# Shaping a minibinder against a BLUF domain-containing protein

The target is a BLUF domain-containing protein from Sphingobacteriaceae, possibly just one domain of it: MKYIIYMSTASMYFQTGMLETMLIHFRKNNEANKITGMMLFGDGIFLQVLEGNDRDVDTLIKKIKKDNRHHSVIQLDCQTIEERIFPDWSMGFKVASAEDFTAIKGFADPASPNFLPAQKGEQHPALSILKRFAESTRMT

The starting design is an 81-residue minibinder: DRVIALFDARRYALREMREQGFGVRDWPRLRIVLAEVEEDEDDDVRVVLEVYTRDDRYRFRFNRNGLLSVERRPLTAEERQ

In silico complex, binder last:
Amino acid sequence: MKYIIYMSTASMYFQTGMLETMLIHFRKNNEANKITGMMLFGDGIFLQVLEGNDRDVDTLIKKIKKDNRHHSVIQLDCQTIEERIFPDWSMGFKVASAEDFTAIKGFADPASPNFLPAQKGEQHPALSILKRFAESTRMT
Amino acid sequence: DRVIALFDARRYALREMREQGFGVRDWPRLRIVLAEVEEDEDDDVRVVLEVYTRDDRYRFRFNRNGLLSVERRPLTAEERQ
């Protein structure tokens, strides 16, 4: 089992409804393929953590790289893991810096101290970068 | 840390592109390529990102202290494809 972290640039200016529709679709597909993870969006940038069986993650990444809704995909990290960070999340979704997105169901304020899973995540590299993303968007 | 260095480099490059007149609404049109990433024995991570606009290529070089240089040139005929 492994995780992958990547960043990408949105191909267009995403409105709230477009992100909600995309999230619903991703959750369904990830549940079917036993993929868990978290997606952050802020300032036109996607940051995504995906975890699952090696083959399933590799298959998903190939599809992601072909998705026209974003581009400039840069892999930040890829590591073998024994445990999932997001075992109960087919796809978490957080928006780091957009007032326009506060109406999305499941939106969490990145300024909230409970923004990310506590304790267990402090040791995991993926959670460190998610925290850094949230912090950087709050400061700009 | 390689992950942090890559994350910071991309964020910094986009902030620098804002200073060049490419605001957030222009960012969907900016293609970003990771050209180089190297970690040396001193845990310094050197990153090179290239940002392509319609007319130019910007090349950003970073180390642990931040941005080292920005080089801009016009796109080649091949790159305009």

The site spans a target helix carrying Ile129, Arg132 and Phe133, strands carrying Met7, Thr9, Ile45, Ile74 and Leu76, and loops carrying Ser11, Met12, Asp43, His71 and Ser72. The binder meets it with its first helix, the following loop and its first strand. All structures and binding effects here are computed, not measured, and may be mistaken.

Each step makes one or more replacements in the binder and is compared with the best design so far.

## The binder's helix, loop and strand

The binder's Ile4 packs against the target's Arg132. Is I4E likely to reinforce the interaction? Yes, it is predicted to, and we carry it forward. Glu4 still lies against Arg132 and now forms a salt bridge with it. Complementing the arginine's charge probably explains the gain, which comes even though the binder's Arg11 loses its salt bridge to the target's Asp43.

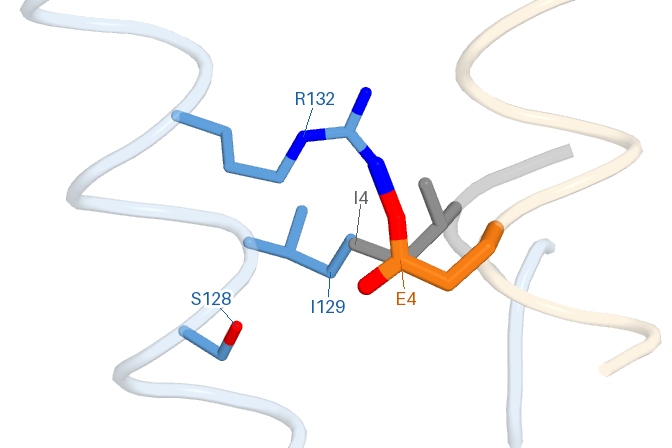
I4E beside the target's Ser128, Ile129 and Arg132, with the old side chain gray, the new one orange and target residues blue. Throughout, dashed lines are the polar contacts of just the one model drawn; only those that persist from model to model count as bonds in the text.

The binder's Pro28 rests on the target's Ser11 and Met12 and makes a backbone hydrogen bond to His71, while the backbone of the binder's Ile32 bonds to the target's Ser72. What does P28S/I32T do to binding? It severely impairs predicted binding, and no reliable pose emerges. A looser loop or a less hydrophobic strand could be responsible, but this step cannot separate them.

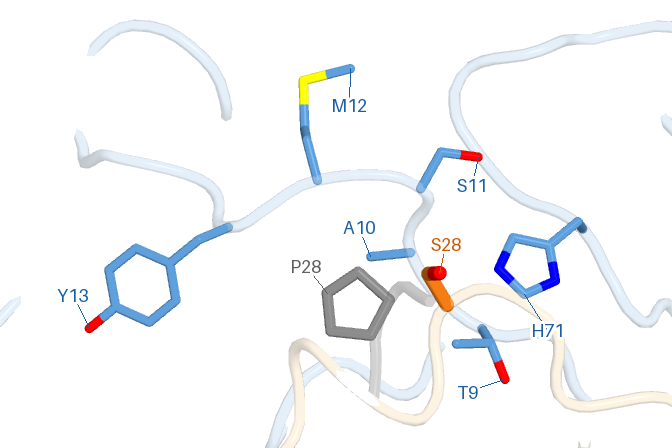
P28S, laid onto the earlier pose, near the target's Ser11, Met12 and His71.

Consider V3M/R31P. The binder's Val3 sits against the target's Leu76, Asp77 and Ile129, and its Arg31 only grazes the target's His71 and Ser72. Does the pair raise, lower or preserve binding? It lowers predicted binding sharply, leaving the binder's placement uncertain. Methionine may be too long for its niche, proline may disturb the strand, or both.

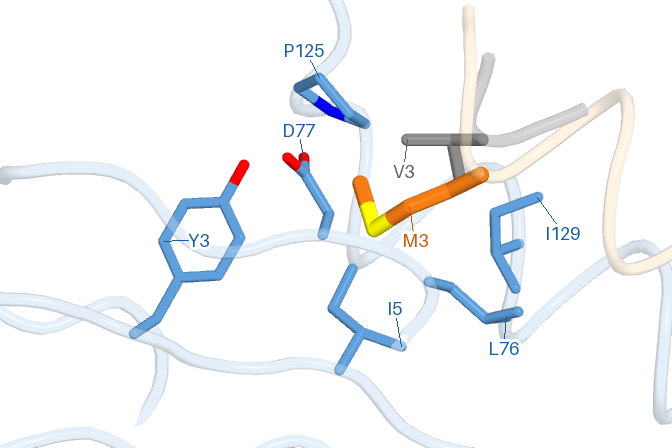
V3M, laid onto the earlier pose, near the target's Leu76, Asp77 and Ile129.

The binder's Asp8 forms a salt bridge with the target's Arg132. Which direction does binding move with D8E? Downward, in the prediction. Glu8 keeps the bridge, so the contacts offer no clear explanation. Perhaps the longer, more flexible side chain costs more to hold in place.

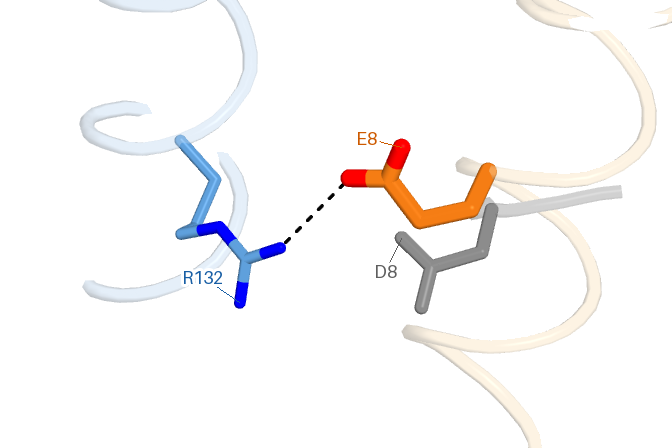
D8E beside the target's Arg132.

Return to the binder's Pro28, lying against the target's Ser11, Met12 and His71. Does P28V make this a weaker binder? Yes, it is predicted to be weaker, and its pose is unreliable. Neither serine nor valine restricts the backbone as proline does, so a loss of loop shape would fit both variants.

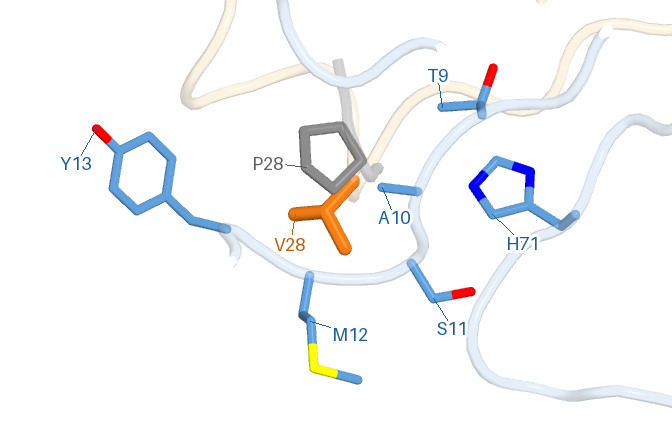
P28V, laid onto the earlier pose, near the target's Ser11, Met12 and His71.

## The helix's hydrophobic face

The binder's Phe7 nestles among the target's Met7, Ile129, Arg132 and Phe133. After F7L, does the binder attach better than before? No, it is expected to attach less well, with no dependable pose. Leucine is also hydrophobic, but it probably cannot fill the space occupied by a broad aromatic ring.

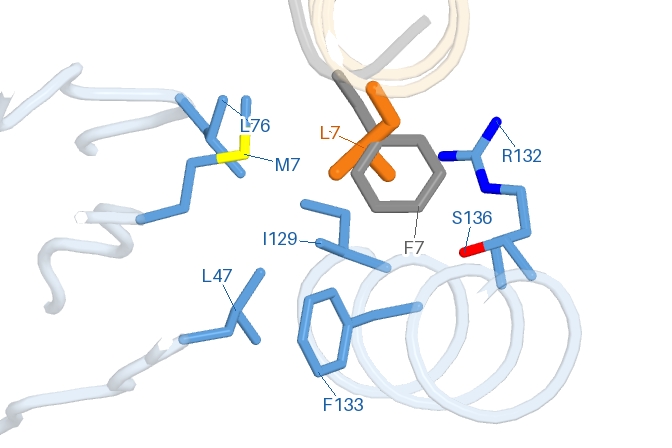
F7L among the target's Met7, Leu76, Ile129, Arg132 and Phe133.

Next door, the binder's Leu6 leans on the target's Leu76. Is L6V likely to reinforce the interaction? No, it likely undermines it, and again the modelled pose is doubtful. Valine has a shorter reach and is less comfortable in a helix, either of which could matter.

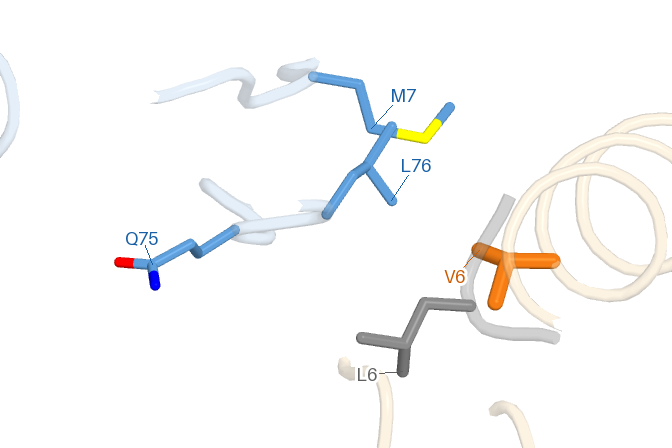
L6V near the target's Met7, Gln75 and Leu76.

The binder's Arg10 packs against the target's Met7 and Ser8 and hydrogen-bonds to Thr9 and the backbone of Ser72. The binder's Gly23 has no lasting contact with the target. What does R10Y/G23D do to binding? It enhances predicted binding, and both replacements are kept.

Tyr10 preserves the arginine's contacts, adds packing against the target's Ile74 and bonds to the backbone of Thr9. Asp23 makes no steady contact, while the binder's Arg18 gains a salt bridge to the target's Asp43. A ring with a polar tip seems well suited to this mixed surface, although neither replacement is tested alone.

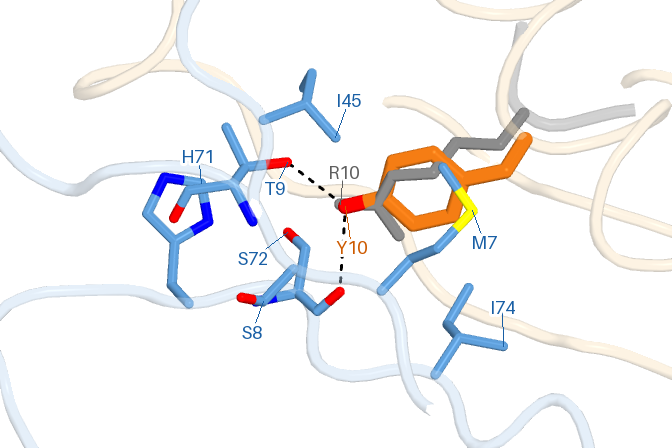
R10Y beside the target's Met7, Ser8, Thr9, Ser72 and Ile74.

Consider V3A, at the binder position that touches the target's Leu76, Asp77 and Ile129. Does it raise, lower or preserve binding? It raises predicted binding and joins the best design so far. Ala3 keeps Leu76 and Asp77 but lets go of Ile129. The binder's Glu4 gains a hydrogen bond to the target's Ser128, and its Arg31 gains one to His71. A small, helix-friendly residue may let the binder settle better, which would also fit the earlier result with methionine.

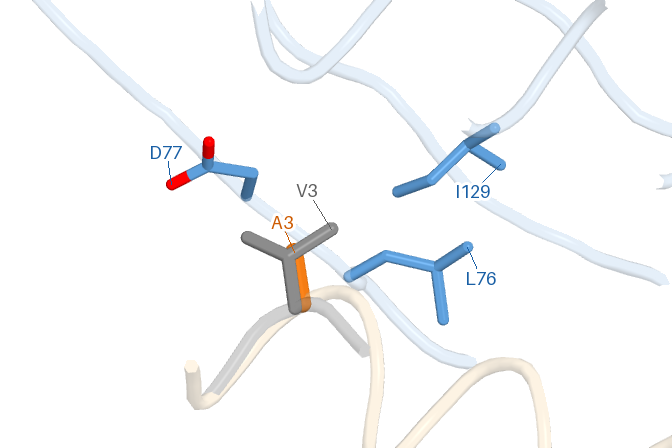
V3A beside the target's Leu76, Asp77 and Ile129.

## Around the target's His71 and Ser72

The binder's Arg2 just brushes the target's Leu76. Its Trp27 packs against the target's Thr9 and Gly44, bonds to the backbone of Asp43, and uses its own backbone to bond to His71. Which direction does binding move with R2M/W27R? Nowhere much: the prediction stays about flat, and the pair is not kept. Met2 has no steady contact and Arg27 only skims the target's Ser11. Small packing gains along the binder's helix may offset the losses, or the tryptophan may matter less than its contacts suggest.

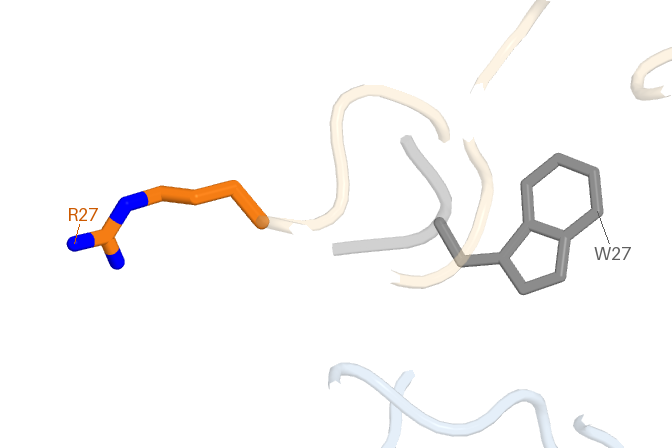
W27R, with the old binder laid onto the new pose and no target residue close enough to draw.

The binder's Arg31 now packs against the target's His71 and hydrogen-bonds to it. Does R31P alone make this a weaker binder? Yes, weaker in the prediction. Pro31 scarcely reaches His71 or Ser72, and the binder's Glu4 loses its salt bridge to the target's Arg132. Proline cannot donate a hydrogen bond and often distorts strands, so it may also have contributed to the drop with V3M/R31P.

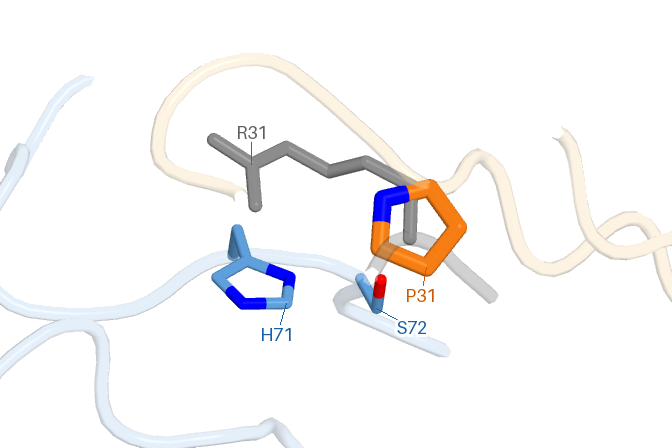
R31P beside the target's His71 and Ser72.

The backbone of the binder's Leu30 bonds to the target's His71. The binder's Ile32 packs against the target's Ser72 and makes a backbone bond to it. After L30F/I32L, does the binder attach better? Yes, it is predicted to, and both replacements go forward. Leu32 retains the backbone bond and shifts its packing to the target's Ile74, while Phe30 hardly touches His71. The binder's Arg11 also regains its bridge to the target's Asp43. The new hydrophobic contact is a plausible reason, but the credit belongs to the pair.

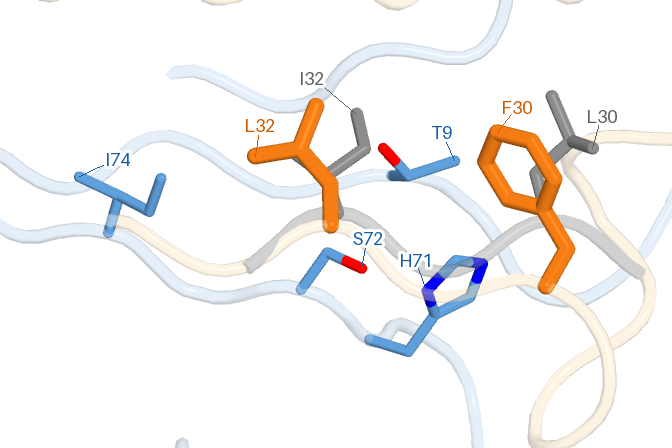
L30F/I32L near the target's Thr9, His71, Ser72 and Ile74.

The binder's Leu32 thus holds both Ser72 and Ile74 on the target. Is L32E likely to reinforce the interaction? No, it likely undermines it badly. Glu32 makes only glancing contact with His71 and Ser72, the backbone bond to Ser72 passes to the binder's Val33, and the binder's Leu34 also leaves Ile74. A charge seems poorly suited to this hydrophobic spot, and the strand appears to slip. The variant with polar threonine here also fared poorly.

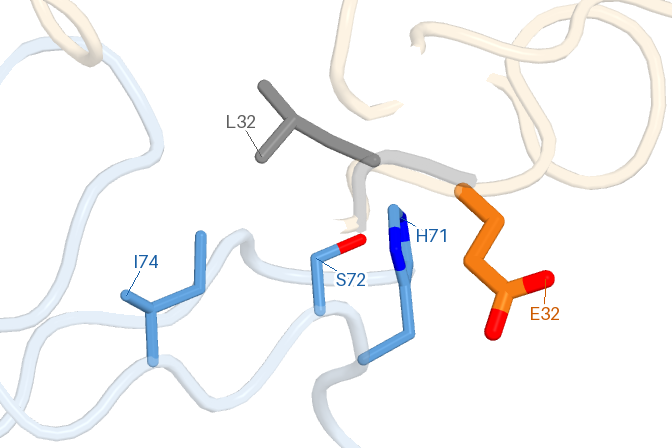
L32E near the target's His71, Ser72 and Ile74.

## Across the helix and strand contacts

The binder's Arg11 makes a salt bridge with the target's Asp43 and a hydrogen bond to Ser136. What does R11I do to binding? It enhances predicted binding, so we keep it. Ile11 gives up both polar contacts and packs against the target's Met7, while the binder's Arg15 bonds to the backbone of Ser136. Extending the hydrophobic face is probably worth more than a salt bridge that has come and gone between designs.

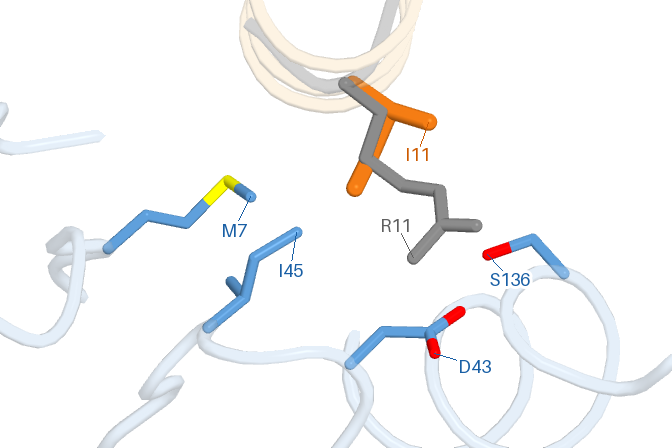
R11I among the target's Met7, Asp43, Ile45 and Ser136.

Consider F30N, where the binder's Phe30 has only a fleeting contact with the target's His71. Does it raise, lower or preserve binding? It lowers predicted binding. Asn30 touches His71 just as lightly, so the contacts do not explain the result. A hydrophobic residue here may help support the binder's own loop.

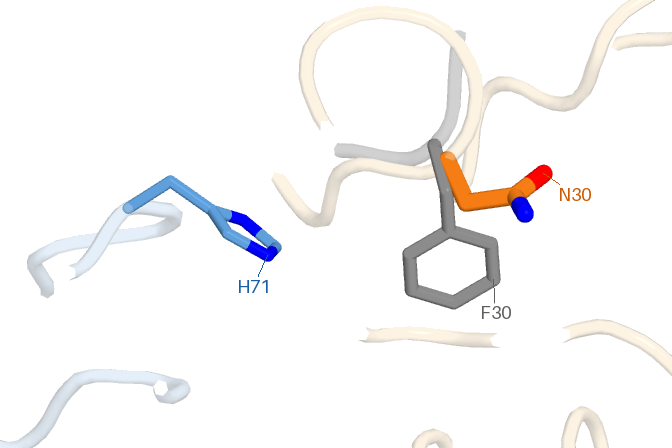
F30N near the target's His71.

The binder's Phe7 is now surrounded by the target's Met7, Leu76, Ile129, Arg132, Phe133 and Ser136, and its Leu32 still holds Ser72 and Ile74. Which direction does binding move with F7A/L32Y? Steeply downward, in the prediction. Ala7 barely reaches the target's Met7 and Leu76, and Tyr32 only brushes Ser72. An emptied pocket would agree with the F7L result, and tyrosine may be too bulky beside Ile74, but their shares cannot be separated.

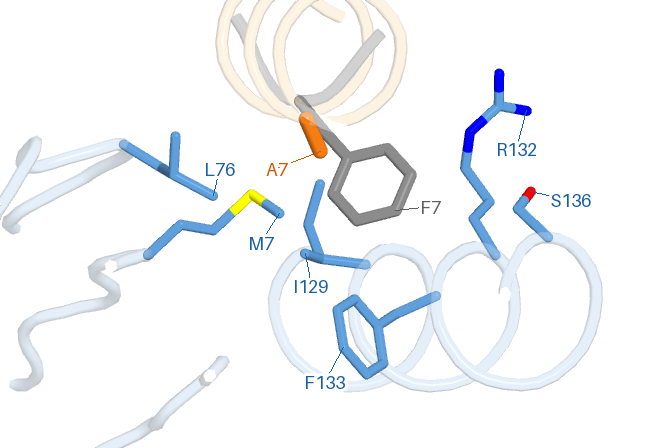
F7A among the target's Met7, Leu76, Ile129, Arg132, Phe133 and Ser136.

## What the target wants

The best design overall carries V3A/I4E/R10Y/I11 in its helix, the last of these from R11I, together with G23D/L30F/I32L. It has a confidently modelled interface and is predicted to bind far better than the starting design.

Its sequence is: DRAEALFDAYIYALREMREQGFDVRDWPRFRLVLAEVEEDEDDDVRVVLEVYTRDDRYRFRFNRNGLLSVERRPLTAEERQ

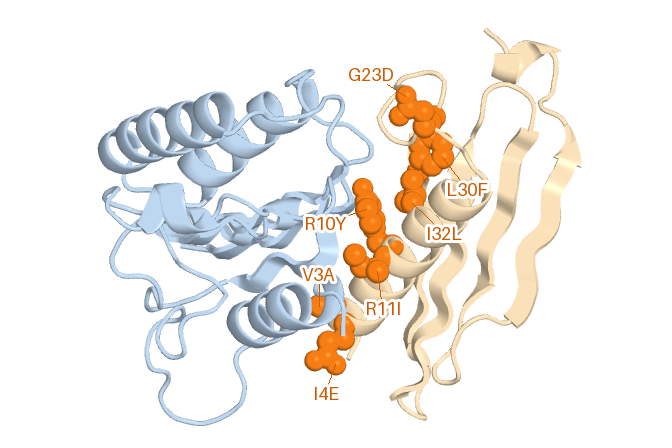
The final complex, with the target pale blue, the binder pale orange and side chains that differ from the start shown as orange spheres.

The predictions favor a binder helix with an aromatic anchor, Phe7, lodged between the target's Met7 and its helix. Around that anchor they favor a small residue at position 3, leucine at 6 against the target's Leu76, and a hydrophobic residue at 11 against Met7. Acidic residues at binder positions 4 and 8 pair with the target's Arg132, with aspartate preferred to glutamate at 8. Tyrosine at 10, though introduced with another replacement, appears to suit the mixed surface around the target's Thr9, Ser72 and Ile74.

Beyond the helix, the predictions favor proline at binder position 28 and phenylalanine over asparagine at 30, possibly for loop shape, since neither makes a firm contact in the final design. They also favor an aliphatic residue at 32 that bonds through its backbone to the target's Ser72 and, together with the binder's Leu34, covers Ile74. They argue against shrinking the binder's Leu6 or Phe7, putting proline at 31, or placing a negative charge at 32.